Mutations in a minibinder against 4a-hydroxytetrahydrobiopterin dehydratase

The target was 4a-hydroxytetrahydrobiopterin dehydratase from Pseudoteredinibacter isoporae.

Target sequence: MSDRQMPAHDAFLFPAETLPLPVLKPYQSDEQAIAPDLVESQLLERGLSATGWQLLATAGEPLEIVRSYAFDRYLAGVSFVHCVAAAAEAVDHHPEIKLAYRRVELRWSTHFVKGIHRNDLDMAKYSDELFNALSHRSTS

Starting binder sequence: MTYTHDVELRLTGNDDKVEIEEVRFESRDKVAFEEIVAQVANALESNGDYKSAIIRLDVEEVR

This is the structural model for those sequences.
Amino acid sequence: MSDRQMPAHDAFLFPAETLPLPVLKPYQSDEQAIAPDLVESQLLERGLSATGWQLLATAGEPLEIVRSYAFDRYLAGVSFVHCVAAAAEAVDHHPEIKLAYRRVELRWSTHFVKGIHRNDLDMAKYSDELFNALSHRSTS
Amino acid sequence: MTYTHDVELRLTGNDDKVEIEEVRFESRDKVAFEEIVAQVANALESNGDYKSAIIRLDVEEVR
């Protein structure tokens, strides 16, 4: 009956089979960061403001977008960050990850443009999709 | 050796003190980001001294 096999194996395949990775935009040599006041409208248009993404300005650092995710258990947060990290590796675009007890914070920015790029918005959206998919999987 | 990895960890203890650890290493193959994250998550779970970790990874190809 239940395959002693690999529930973790099925979870790892979940993003690749049911939640295709975004195709990130390659950088042109004159690529520019999105102007900060346009980032807010982009977050709103993409539904990212509604899920809690915000601009983060830290002195001496490029502008970032940031969201915190809450979990019922530490290991649920670990599963989420593992999937985010695997997706980041696959598209070669890495966030800053804060892993805490029952809370994860993700920060996306693009070093090449020293600020926020469309790729960051795409990965933020994908991060939300991963979160939602993993939440529904845990309830079934 | 074809890749240089720079992993920065900012560890927050239960007393709210922050420790910064930086690990730089070279390897022929790229070390996957999810593997690094998994190791940090395991260490955080098994070590009761810390309540959170911030993870940053920079990887450069050296040829």
């Amino acid at each position: 009956m239940s395959d002693r096999q690999m529930p973790a194996h099925d979870a790892f395949l979940f993003p690749a089979e049911t939640l295709p990775l975004p195709v990130l935009k390659p950088y042109q040599s004159d690529e520019q960061a999105i102007a900060p006041d346009l980032v807010e409208s982009q977050l709103l248009e993409r539904g990212l403001s509604a899920t809690g993404w915000q601009l983060l300005a830290t002195a001496g650092e490029p502008l970032e977008i940031v969201r915190s995710y809450a979990f019922d258990r530490y290991l649920a947060g670990v599963s989420f960050v593992h999937c985010v990290a695997a997706a980041a590796e696959a598209v070669d675009h890495h966030p800053e990850i804060k892993l805490a007890y029952r809370r994860v914070e993700l920060r996306w920015s693009t070093h090449f443009v020293k600020g926020i790029h469309r790729n960051d918005l795409d990965m933020a959206k994908y991060s939300d999709e991963l979160f939602n998919a993993l939440s529904h999987r845990s309830t079934s | 050796m074809t890749y240089t990895h720079d992993v920065e960890l900012r560890l927050t203890g239960n007393d709210d003190k922050v420790e910064i650890e930086e690990v730089r290493f070279e390897s022929r193959d790229k070390v996957a980001f999810e593997e690094i994250v998994a190791q940090v998550a395991n260490a955080l779970e098994s070590n009761g001294d810390y309540k959170s970790a911030i993870i940053r990874l920079d990887v450069e190809e050296v040829r």

Every structure and every effect on binding described here was a computed estimate, and none was measured.

The first design, Val31→Met + Ala53→Leu + Ile55→Pro, was predicted to bind far more weakly than the start and was dropped. Ala53 and Ile55, in the binder's third strand, had made backbone hydrogen bonds to the target's strand at Leu99 and Ile97, while loop residue Val31 only grazed target Glu89. The mutant could not be placed reliably on the target. Proline lacks an amide hydrogen and suits a paired strand poorly, which made it the likeliest cause, though it was not tested alone.

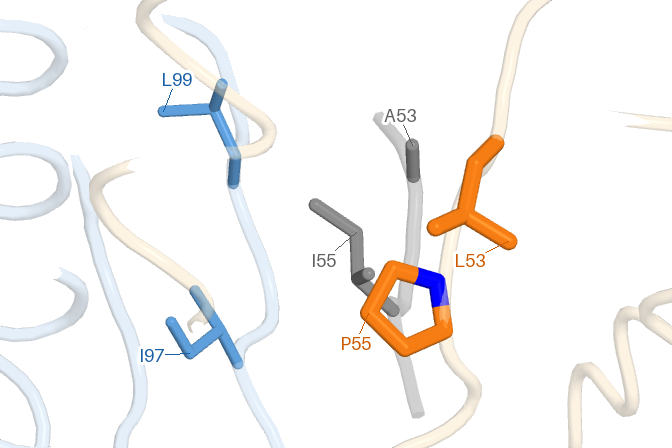
Ala53→Leu + Ile55→Pro overlaid on the earlier pose near target Ile97 and Leu99, with old side chains gray, new ones orange and target residues blue. Throughout, dashed lines are the polar contacts of just the one model drawn; the description keeps to bonds found in a majority of the models.

With Lys51→Gln + Ala53→Glu, predicted affinity fell steeply from that of the start. Binder Lys51 had only brushed target Leu99, Ala100 and Tyr101, whereas Ala53 belonged to the strand pairing, and no convincing complex formed once both were replaced. A larger, charged side chain may have fitted badly beside the target's Leu99, but the two mutations could not be separated.

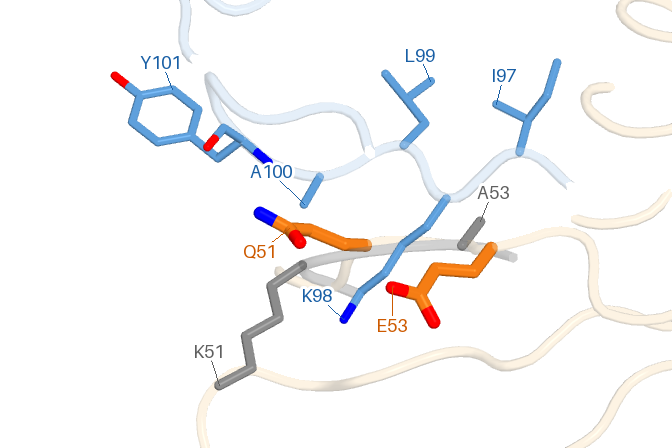
Lys51→Gln + Ala53→Glu overlaid on the earlier pose, along target residues Ile97 to Tyr101.

Lys30→Asn, on its own, was predicted to diminish binding greatly. From the loop before the binder's helix, Lys30 had formed salt bridges with target Glu89 and Asp92. Asparagine is short and neutral, and with it the binder had no dependable position, suggesting that this acidic patch needed a positive partner with some reach.

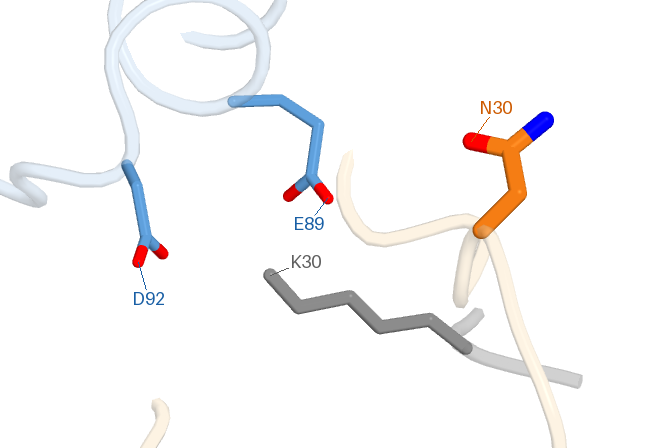
Lys30→Asn overlaid on the earlier pose, beside target Glu89 and Asp92.

Next came Asn47→Ser, which was predicted to bind more tightly than the start and became the best design so far. Neither side chain at this position in the binder's helix made a lasting contact with the target, so the contacts did not explain the gain. Ser47 was carried forward.

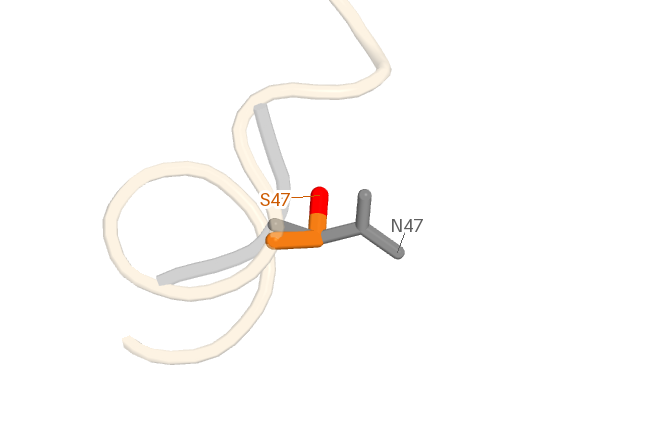
Asn47→Ser in the binder, with no target residue near enough to be drawn.

Adding Lys30→Met to that design made predicted binding much weaker, and it was not kept. Methionine has roughly the length of lysine but cannot form its salt bridges to target Glu89 and Asp92, and the complex again became uncertain. Taken with the asparagine result, this pointed to the charge as what mattered.

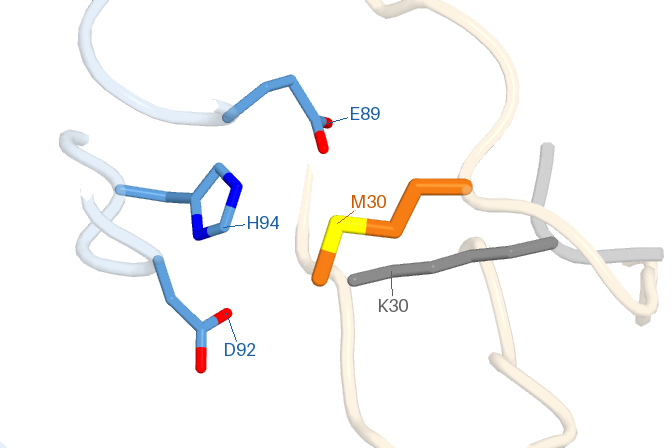
Lys30→Met with target Glu89, Asp92 and His94.

Glu45→Leu + Leu57→Ser sent predicted affinity far below that of the best design so far. Glu45, in the binder's helix, had rested against target Tyr74 and hydrogen-bonded to target Ser2, while Leu57 in the third strand lightly touched target His94. No trustworthy binding mode remained. Leucine could not supply that side-chain hydrogen bond, and serine removed hydrophobic bulk that may have supported the binder's fold, so either could have been responsible.

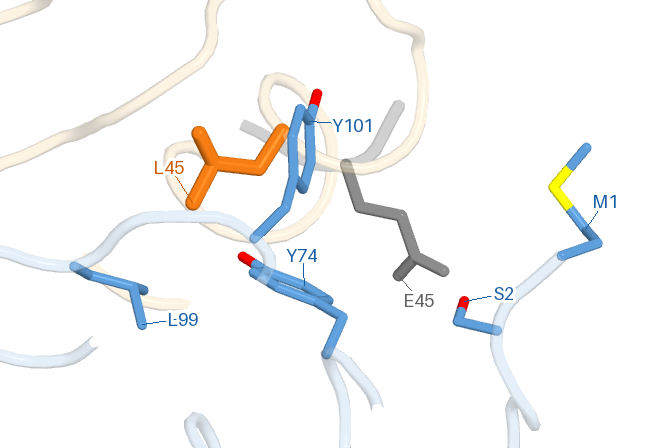
Glu45→Leu overlaid on the earlier pose, near target Ser2, Tyr74, Leu99 and Tyr101.

The design with Phe33→Asp + Val37→Asn + Asp58→Arg was predicted to bind much more weakly. Early in the binder's helix, Phe33 had nestled among target Ala85, Ala88, His94, Pro95 and Ile97, and Val37, a turn later, had covered target Val81 and Ala85. Binder Asp58 had no persistent partner on the target. Putting polar groups against this mostly apolar surface probably explained why the mutant found no clear seat, although no single mutation could be blamed.

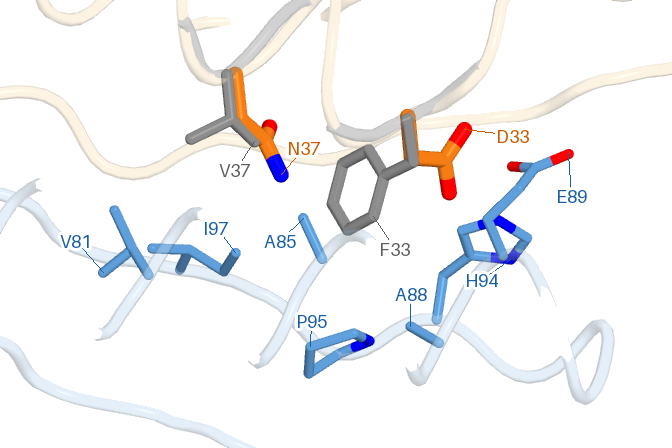
Phe33→Asp + Val37→Asn overlaid on the earlier pose, against target Val81, Ala85, Ala88, His94, Pro95 and Ile97.

Glu34→Val caused a large fall in predicted affinity. Binder Glu34 had lain along the target's helix at His82, Ala85 and Ala86, close to the like charge of target Glu89. Valine removed that charge, yet the binder could no longer be positioned with confidence. A short, beta-branched residue may have covered the surface poorly or unsettled the binder's helix.

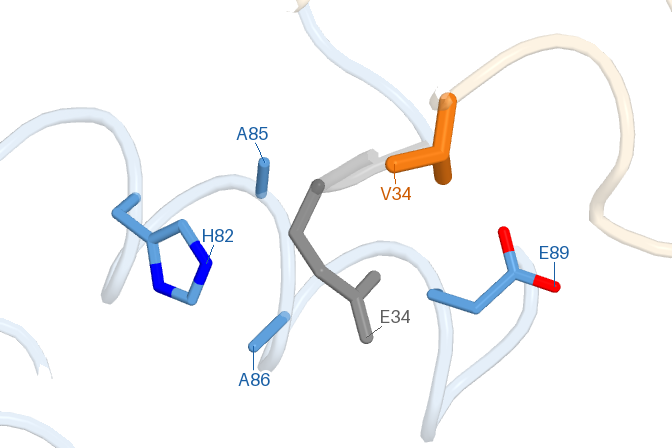
Glu34→Val overlaid on the earlier pose, facing target His82, Ala85, Ala86 and Glu89.

Glu34→Gln + Glu35→Asp was predicted to boost binding, and both mutations joined Ser47 in the best design so far. Binder Gln34 kept the packing against target His82, Ala85 and Ala86 without holding a negative charge near Glu89. The neighboring binder position 35 had no stable target contact before or after. Relieving repulsion while preserving glutamate's shape would account for the contrast with valine, though a contribution from Asp35 could not be excluded.

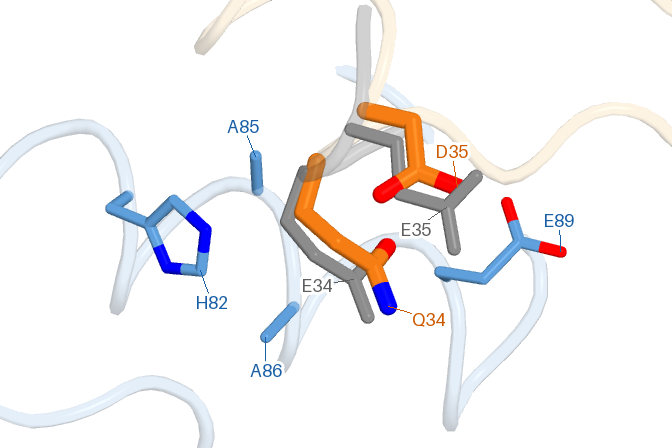
Glu34→Gln + Glu35→Asp with target His82, Ala85, Ala86 and Glu89.

When Tyr50→Glu was made in that background, predicted binding was far weaker. Tyr50, in the loop after the binder's helix, had made a backbone hydrogen bond to target Tyr101, which the glutamate scarcely reached. Binder Leu44 also lost its packing against target Tyr74. The aromatic ring may therefore have held this end of the binder in shape, and it was retained.

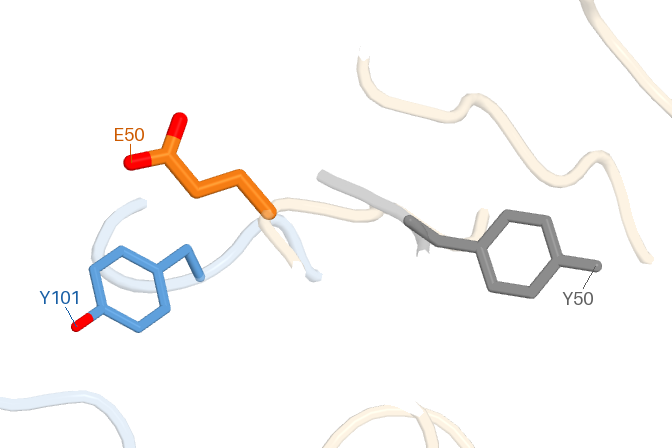
Tyr50→Glu beside target Tyr101, with the old binder overlaid on the new pose.

Val31→His + Ala41→Trp + Arg56→His was predicted to diminish binding severely. Ala41 in the binder's helix had sat against target Val78, with a backbone hydrogen bond to target Tyr74. Binder Arg56 had formed a salt bridge with target Glu96, and Val31 had only skimmed target Glu89. The mutant gave no credible complex. Tryptophan was plausibly too large for so close an approach, but the loss of the arginine could also have counted.

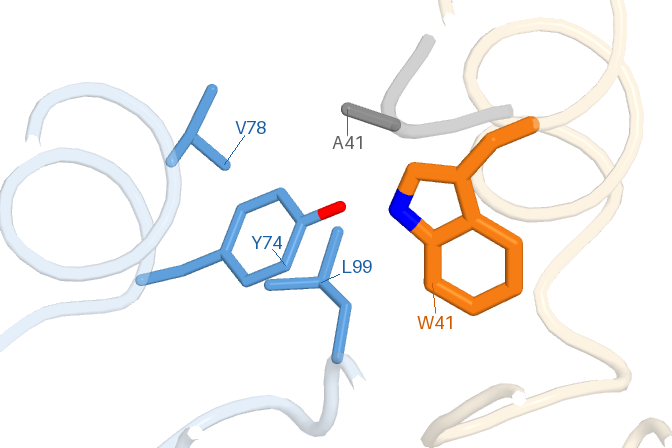
Ala41→Trp overlaid on the earlier pose, among target Tyr74, Val78 and Leu99.

For Ala32→Leu + Leu44→His, predicted affinity dropped sharply. Binder loop position 32 leaned on target Glu89 with either side chain. Leu44 had packed against target Tyr74 and Leu99 and made a backbone hydrogen bond to Tyr101. Histidine lacked that bond, but hydrogen-bonded to Tyr74 and touched Tyr74, Leu99, Ala100 and Tyr101. The contacts thus offered no clear explanation, though burying a polar ring in place of leucine may have been costly.

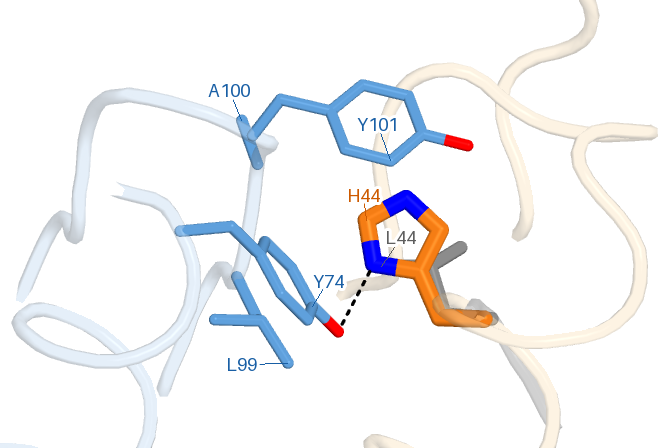
Leu44→His with target Tyr74, Leu99, Ala100 and Tyr101.

With Lys30→Arg + Ile54→Thr + Arg56→Lys, predicted affinity rose, and all three were carried forward. In the preceding best design, binder Lys30 had bridged only to target Asp92, whereas arginine paired with both Asp92 and Glu89 and also lay against Glu89. In the binder's third strand, Thr54 kept isoleucine's contacts with target Glu96 and Lys98, while Lys56 gave up the salt bridge and hardly met Glu96. The broad guanidinium group at position 30 was a plausible source of the gain, but no design isolated it.

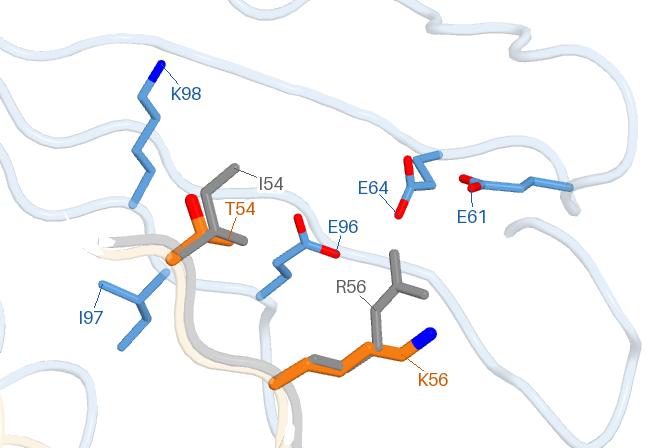
Ile54→Thr + Arg56→Lys near target Glu96, Ile97 and Lys98.

Leu57→Glu was predicted to bind far more weakly than this new best design. Binder Leu57 by then packed against target His94, and with glutamate there the binding mode was unresolved. The mutation traded a hydrophobic contact for a negative charge near an already acidic stretch of the target. Like the earlier design containing serine here, it suggested a preference for an apolar residue.

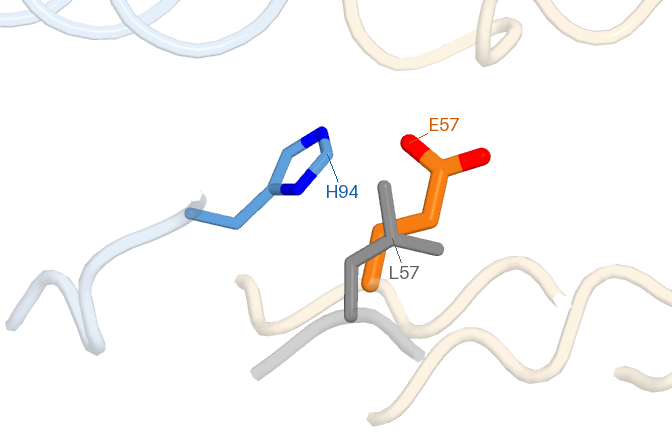
Leu57→Glu overlaid on the earlier pose, next to target His94.

Ala38→Leu + Leu44→Val + Glu61→Arg left predicted binding much weaker. Along the binder's helix, Leu38 gained a contact with target His82, and Asn42 picked up target Met6. Val44, however, no longer reached target Tyr74, Leu99 or Tyr101, binder Ala41 came away from target Val78, and binder Tyr50 lost its hydrogen bond to Tyr101. Binder position 61 had no regular target contact either way. The gains apparently did not make up for loosening the far end of the helix, whichever mutation caused it.

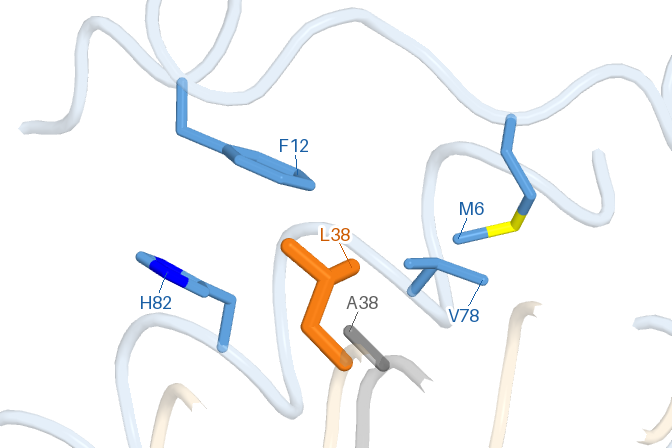
Ala38→Leu with target Met6, Phe12, Val78 and His82.

Arg30→Leu + Ser52→Gly brought a steep fall in predicted affinity. Leucine could not replace the salt bridges from binder Arg30 to target Glu89 and Asp92, and glycine, a poor strand former, removed a side chain that had lain against target Lys98 and Ala100. No well-defined complex emerged. That matched the other neutral residues tried at position 30, though the glycine may have added to the damage.

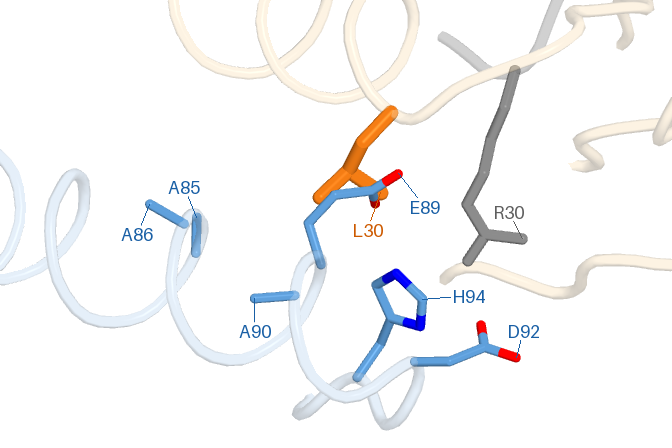
Arg30→Leu overlaid on the earlier pose, near target Glu89, Asp92 and His94.

Phe33→Asp + Thr54→Leu was predicted to diminish binding drastically. Binder Phe33 had filled the space between the target's helix, at Ala85, Ala88 and Glu89, and its His94, Pro95 and Ile97, while binder Thr54 had touched target Glu96 and Lys98. As in the earlier design with Asp33, no reliable placement was found. A carboxylate in place of the ring, close to target Glu89, was the likelier cause, though both designs carried other mutations.

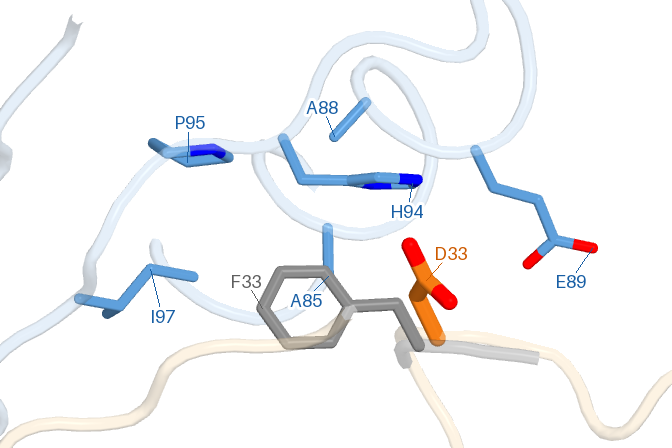
Phe33→Asp among target Ala85, Ala88, Glu89, His94, Pro95 and Ile97.

The best design overall combined Lys30→Arg + Glu34→Gln + Glu35→Asp + Asn47→Ser + Ile54→Thr + Arg56→Lys. It was predicted to bind far more tightly than the start, and its interface was modelled with confidence.

Final binder sequence: MTYTHDVELRLTGNDDKVEIEEVRFESRDRVAFQDIVAQVANALESSGDYKSATIKLDVEEVR

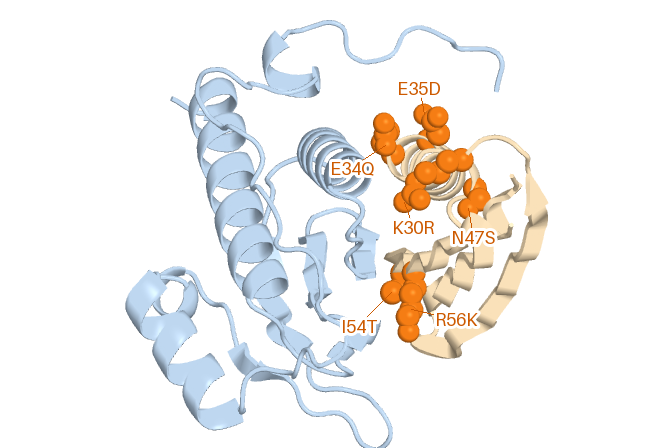
The whole final complex, with the target pale blue, the binder pale orange and the side chains that differ from the start as orange spheres.

Against this target, the predictions favored a binder that paired a strand with the target's strand and laid a helix along the adjacent, largely apolar surface. The pairing ran through the backbones of binder Ala53 and Ile55, opposite target Leu99 and Ile97. On the binder's helix, the favored side chains were an aromatic Phe33, a hydrophobic Val37, a small Ala41 and a leucine at 44 long enough to reach target Tyr74 and Leu99. Binder Tyr50 by target Tyr101 and binder Leu57 by target His94 flanked the paired strand. At the target's acidic Glu89 and Asp92, the predictions favored a long positive side chain at binder position 30, arginine in the best design, with a neutral glutamine at 34. The salt bridge from binder position 56 appeared dispensable.

The clearest things to avoid, each predicted from single mutations, were a neutral residue at binder position 30, valine at 34, and glutamate at 50 or 57. Designs with several mutations argued less directly against aspartate at 33, asparagine at 37, bulk at 41 or 53, a shorter or polar residue at 44, and proline or glycine in the pairing strand.